# Substitutions in a nanobody against a HEPN-like nuclease

The starting design was a 123-residue nanobody set against a helical, largely acidic surface of a MAE_28990/MAE_18760 family HEPN-like nuclease from Hyphomicrobiales. All structures and binding outcomes here were computed, and none was measured.

Target sequence: MDDLIQRIANDRVWRIREISALHKQCTTSSISDDTRATLRKAFIAMIYAHWEGFVKSSADYYLEFVAMQGMKMNEIHSSFLSLYFKNQILLGEKSNKNSVMIDFCDSLVSNSDKVIKITHKNVINTHDNLNSKVLVEILICLGLDTEAFETKHKFIDRSLVARRNNIAHGNYEKVDEEEMEEVKRTVIEIMETFRTLVENAATEKRFARPAGKPLAEAAA

Starting nanobody: QVQLVESGGGLVQAGGSLRLSCAASESLDDIIRVGWFRQAPGPEREFVATIFLETDFTYYRNSVKGRFTISRDNAKNTVYLQMNNMKPEDTAVYYCAALRATPSSRSRVYTYWGQGTQVTVSS

The two are predicted to dock like this:
Amino acid sequence: MDDLIQRIANDRVWRIREISALHKQCTTSSISDDTRATLRKAFIAMIYAHWEGFVKSSADYYLEFVAMQGMKMNEIHSSFLSLYFKNQILLGEKSNKNSVMIDFCDSLVSNSDKVIKITHKNVINTHDNLNSKVLVEILICLGLDTEAFETKHKFIDRSLVARRNNIAHGNYEKVDEEEMEEVKRTVIEIMETFRTLVENAATEKRFARPAGKPLAEAAA
Amino acid sequence: QVQLVESGGGLVQAGGSLRLSCAASESLDDIIRVGWFRQAPGPEREFVATIFLETDFTYYRNSVKGRFTISRDNAKNTVYLQMNNMKPEDTAVYYCAALRATPSSRSRVYTYWGQGTQVTVSS
Repeated sequence: MDDLIQRIANDRVWRIREISALHKQCTTSSISDDTRATLRKAFIAMIYAHWEGFVKSSADYYLEFVAMQGMKMNEIHSSFLSLYFKNQILLGEKSNKNSVMIDFCDSLVSNSDKVIKITHKNVINTHDNLNSKVLVEILICLGLDTEAFETKHKFIDRSLVARRNNIAHGNYEKVDEEEMEEVKRTVIEIMETFRTLVENAATEKRFARPAGKPLAEAAA
Repeated sequence: QVQLVESGGGLVQAGGSLRLSCAASESLDDIIRVGWFRQAPGPEREFVATIFLETDFTYYRNSVKGRFTISRDNAKNTVYLQMNNMKPEDTAVYYCAALRATPSSRSRVYTYWGQGTQVTVSS
């Protein structure tokens, strides 16, 4: 618990420091208006990179934290079961061999009371384009509340990601001071929202299956 | 095509208050931001305040911070400018303007303008 909270806090601190440093250069009076306008475009690209990086790091830390909880298959939330079985489900779907699906069913029945090993490496994927759809899939993957960002989808898609994509592709883009300030404030807010969501889920043990029947008992 | 209609202008004594309204003919769902601008007798229209409709973020000209408040009512497709503690230098024709979201970010200039409403602050 304390390790998860500290890792997220450490990741956030250096990102906020970089955002603040570039923002200061974007507002200084000692450079030309043209240079300042150019720096505001760089600011959009940089702050998007920190949004994507923070979500990825925080999601990876949470998944690793869940993996270390020693959860049994019948005790863990289904989002993490899906991660555990994803490769076998895909192999079963692509194979005509009955043995693949029989092995999967046997794992469900025989191993429900065993601690599962959740692979946390290379699981969280932002697709180098962390729009609202990708964000929602990450939230679902981690069993997190998808409504937490519902009012920010238009901002993420239109004002952050689409604008970063234009800048990254070398398209003409103009970013005024008002837009930069809105983006700065809002990205810091949604980073904090994601941090709070992960920390609350860890504290409230939302990675656990709701109180009730174990999977093995329900199947019997 | 969005049409913007300002109202609420008039004569007010220094220290008084007025509330301007900017009513849109259509839903504001595709509008990224609404701004208020003013033009005094003299050369230039100047920025006053902005509200970003995706985030409710507000931004103000320094000379009006703490005196003016921009807000919106989505149900009425209307943006407001509450002007308190008014000064003679606030005398101007006030315009609202809207920026629509487009597939291209290259056209991020205000595309719709109201016809303006006169505000006069007497000393």

Numbering runs sequentially along each chain, without an antibody scheme, so residues numbered above 150 always belong to the target.

CDR2 lay across the helices, with F52, T55 and F57 packed around the target's E182, Y59 against E177 and E178, and E54 salt-bridged to R158. From CDR1, R33 paired with D176 and E178, while the backbone of D29 hydrogen-bonded to K154. CDR3 reached N166, Y172, E173 and E179. This design was the first baseline.

## T50→S + F57→I + R108→Y

This mutant was predicted to be strongly unfavorable for binding. T50 had hydrogen-bonded to E178, F57 had covered E181, E182 and R185, and R108 had formed a salt bridge with E179. The mutant found no reliable placement, and no single substitution could be blamed.

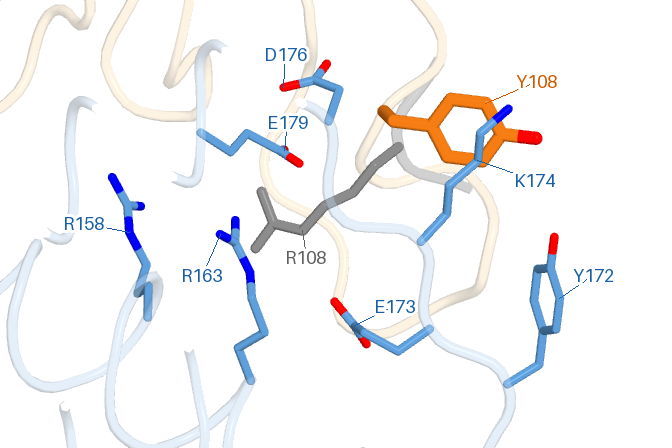
R108→Y overlaid on the baseline pose near R163 and E179, with the old side chain gray, the new one orange and target residues blue. In every panel, a dashed line is a polar contact in that particular model; some don't hold up in repeat predictions, and the text doesn't count them.

## T50→S + A101→L + R108→Y

For this mutant, modelled binding deteriorated sharply. It enlarged A101, which had only grazed R158, and again left the pose uncertain. The substitutions shared with the previous mutant, including loss of the charge facing E179, were plausible causes.

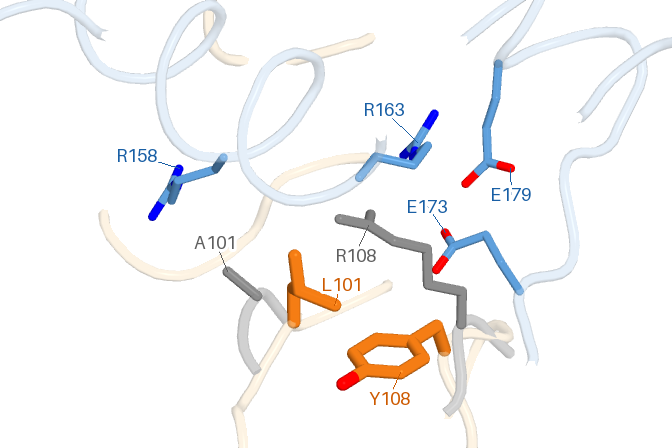
R108→Y and A101→L overlaid on the baseline pose near R158, R163 and E179.

## F52→L

The predicted interaction lost much of its strength against the baseline. F52 had rested on E178, E179 and E182, and leucine gave no dependable pose. Glutamates have nonpolar stems, which a flat ring probably covered better than a smaller, branched side chain.

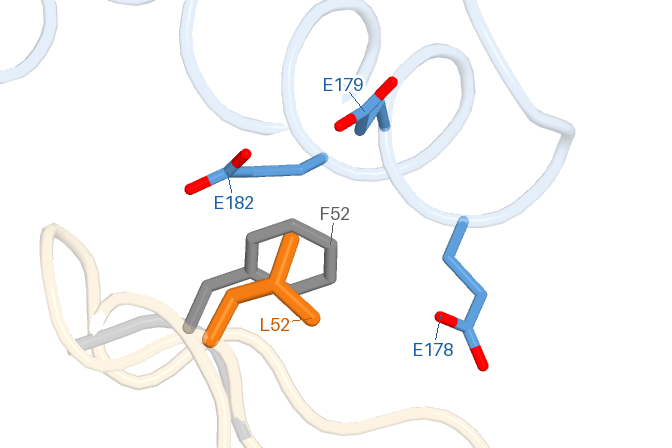
F52→L beside the target's E178, E179 and E182.

## R33→Q + R106→P + R108→A

The prediction for this combination was highly unfavorable. It removed the arginines that had paired with D176, E178 and E179, along with R106, which had leaned on Y172. No clear binding mode emerged, perhaps because so much positive charge was withdrawn from an acidic surface.

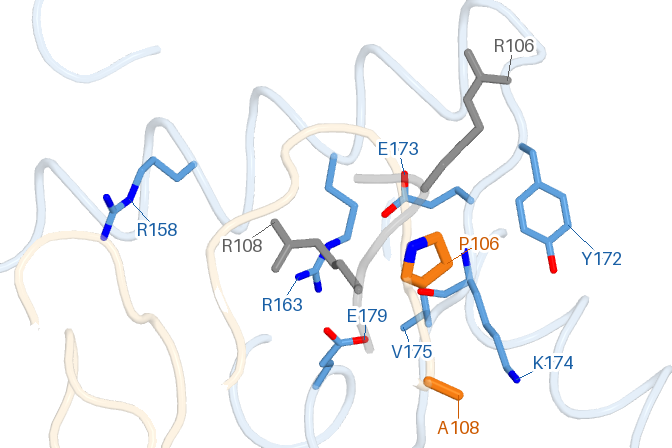
R108→A and R106→P overlaid on the baseline pose near Y172 and E179.

## D29→E + R106→G + R108→G

Binding of this mutant was expected to deteriorate greatly, and its position on the target was unresolved. D29→E kept the charge near K154, but the glycines deleted the side chains touching Y172 and E179 and may have loosened CDR3.

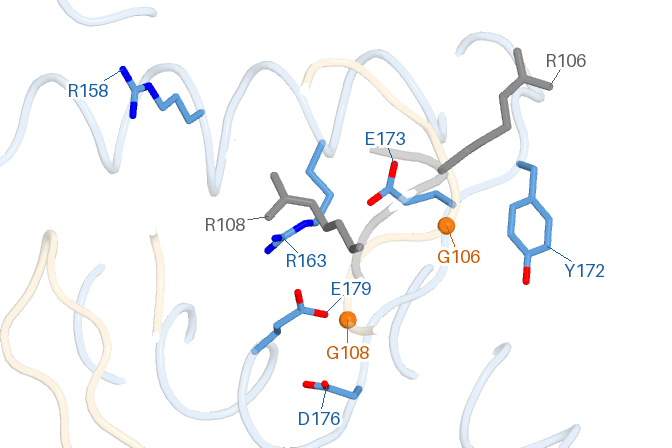
R108→G and R106→G near the target's Y172 and E179.

## S105→A

The modelled interaction was weaker than the baseline's. S105 had hydrogen-bonded to N166 and E173, whereas alanine merely brushed E173. The hydroxyl evidently helped in this pose, and the starting design remained the baseline.

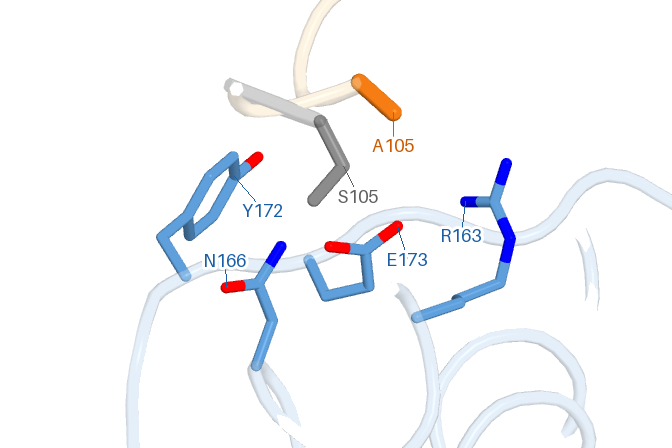
S105→A beside the target's N166 and E173.

## V109→H

V109→H was predicted to be favorable. Neither valine nor histidine touched the target consistently, so direct contacts did not explain the gain. Neighboring R108 acquired a hydrogen bond to S159 and T55 stopped packing on E182, suggesting a small adjustment of the loops. This mutant became the baseline.

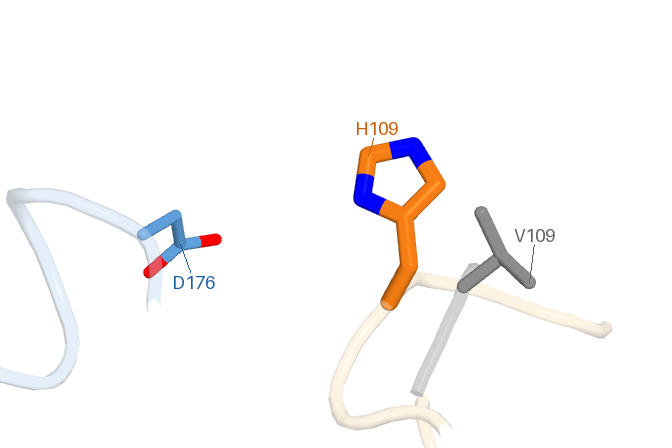
V109→H with the target's D176.

## I32→F + Y59→N + Y110→R

For this mutant, predicted binding fell far below the new baseline, with no trustworthy pose. Y59 had hydrogen-bonded to E177 and packed along E177, E178 and E181, a span too wide for asparagine. I32 had scarcely met the target and Y110 had no stable contact, though changing either could have disturbed the loops.

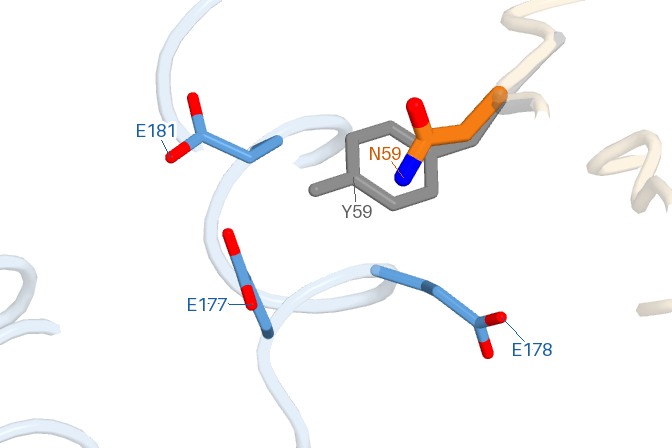
Y59→N overlaid on the baseline pose beside E177, E178 and E181.

## R108→G

The computed interaction lost strength against the baseline. R108 had bridged to E179 and hydrogen-bonded to S159, while glycine offered only a backbone hydrogen bond to D176. Elsewhere, the D29 salt bridge to K154 and the packing of A101 on R158 disappeared. Arginine's contacts apparently outweighed its closeness to the positive R163.

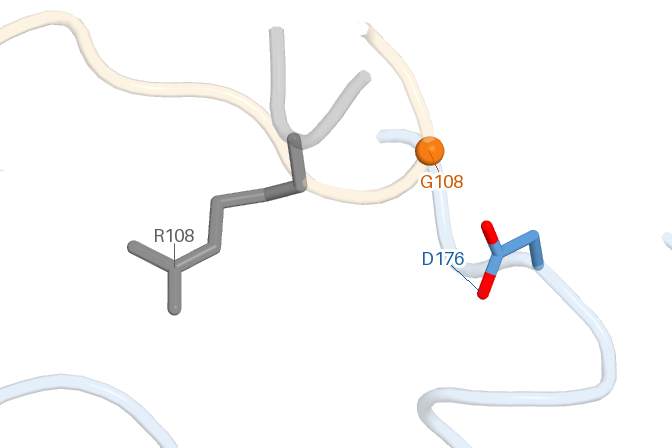
R108→G beside D176, with the earlier nanobody overlaid on the new pose.

## I31→V + Y59→H + R108→L

This set was computed to be very unfavorable and could not be placed with confidence. I31 had been marginal, near R158. The likelier costs were the smaller ring against E177, E178 and E181, and a leucine unable to pair with E179.

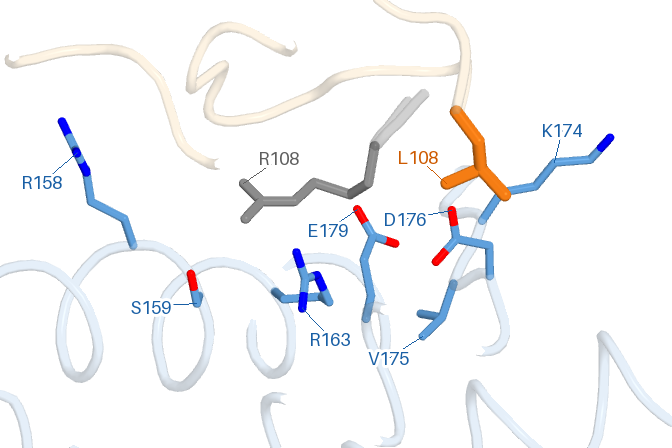
R108→L near the target's S159, R163 and E179.

## F52→N + E54→Q + R108→L

Predicted binding deteriorated steeply for this mutant, leaving no settled pose. It gave up the ring over E178, E179 and E182, and the charges paired with R158 and E179. The earlier F52→L result suggested that losing the ring might have been enough.

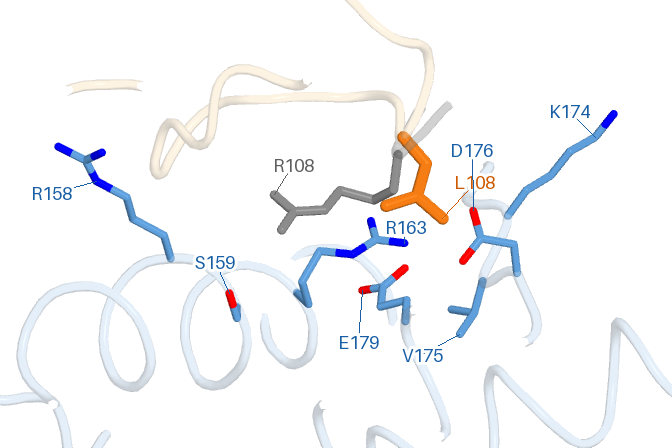
R108→L with the target's R158, S159 and E179.

## I31→N + F52→W + Y59→H

The modelled interaction was far weaker than the baseline's, and its geometry was uncertain. Tryptophan kept position 52 aromatic but may have been too bulky beside E179 and E182. With Y59 also shortened and I31 made polar, that idea remained untested.

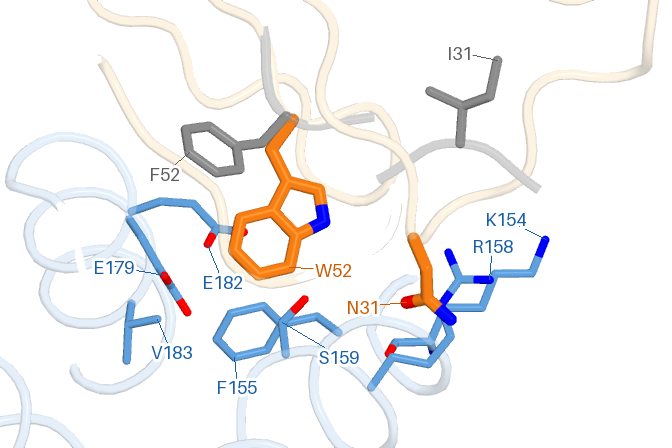
F52→W and I31→N overlaid on the baseline pose near R158, E179 and E182.

## E54→F

E54→F was favorable in the prediction. Glutamate had formed a salt bridge with R158 and a hydrogen bond with S159, but sat close to the equally negative E182. Phenylalanine gave up those bonds and kept the packing on K154, F155 and R158. It probably relieved repulsion and better suited a patch built from an aromatic ring and long basic side chains. Although R108 also lost its bond to S159, the mutant became the baseline.

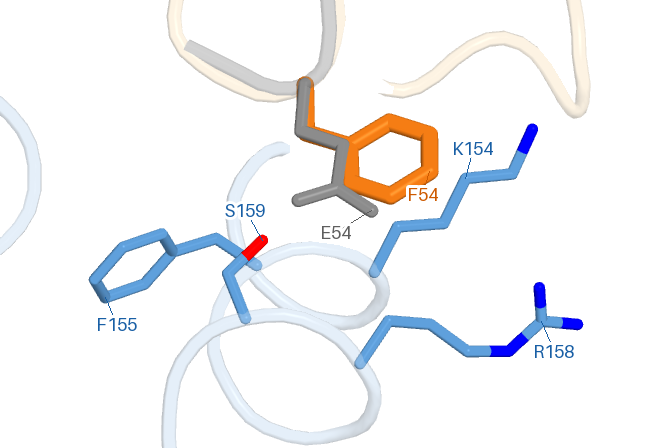
E54→F among the target's K154, F155, R158 and S159.

## D29→A + F57→Q + S105→P

For this mutant, predicted binding improved and the pose shifted. A29 preserved the backbone hydrogen bond to K154. Q57 released E181 but still packed on E182 and R185, and added a hydrogen bond to T186. S105 had by now only skimmed N166 and E173, so it probably had little left to lose, and proline made no lasting contact.

Y59 moved from E177 to E182, hydrogen-bonding to its backbone, and R108 drew away from R163. The credit could not be divided, and all three substitutions entered the baseline.

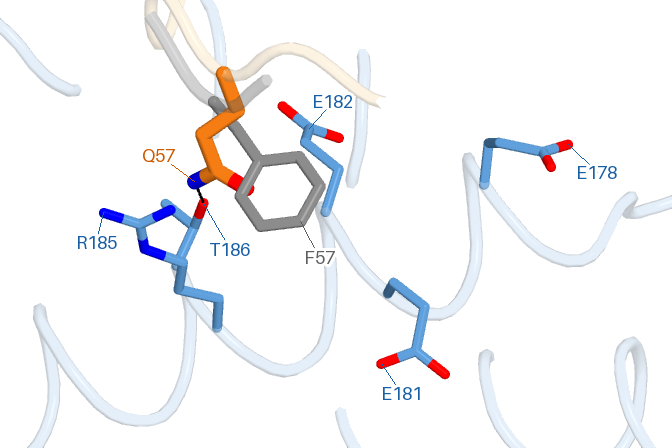
F57→Q beside the target's E182, R185 and T186.

## A101→R

The predicted interaction weakened relative to the baseline. Arginine kept alanine's packing on R158 and gained a salt bridge with E173, but approached the positive R163. Hydrogen bonds from the T102 backbone to R158 and from H109 to the R158 backbone were lost. Repulsion and displacement of CDR3 probably cost more than the new ion pair supplied, and alanine was retained.

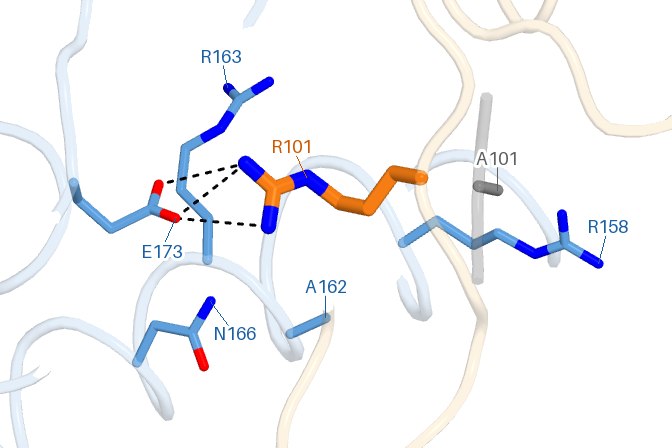
A101→R near the target's R158, R163 and E173.

## The resulting design

The best design carried D29→A + E54→F + F57→Q + S105→P + V109→H. It had a confidently modelled interface and was predicted to bind far better than the starting nanobody.

Final nanobody: QVQLVESGGGLVQAGGSLRLSCAASESLADIIRVGWFRQAPGPEREFVATIFLFTDQTYYRNSVKGRFTISRDNAKNTVYLQMNNMKPEDTAVYYCAALRATPSPRSRHYTYWGQGTQVTVSS

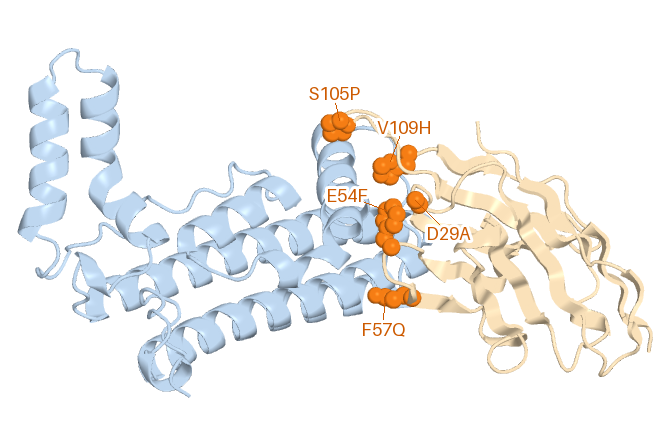
The final complex, with the target pale blue, the nanobody pale orange and the substituted side chains as orange spheres.

## What this target wants

The predictions favored an interface carried by aromatic side chains in CDR2: F52 over the target's E178, E179 and E182, F54 against K154, F155 and R158, and Y59 along E178, E181 and E182. Polar T55 and Q57 added hydrogen bonds to E182 and T186, and R33 supplied a positive partner for D176. Around R158, the models favored a small residue at 101, with T102 and H109 forming hydrogen bonds.

They argued against leucine at 52, glutamate at 54 and arginine at 101, the last two despite their salt bridges, probably because each lay near a like charge. Arginine at 108 was best kept, since every mutant replacing it was predicted to bind worse, although it was not among the main contacts of the final pose.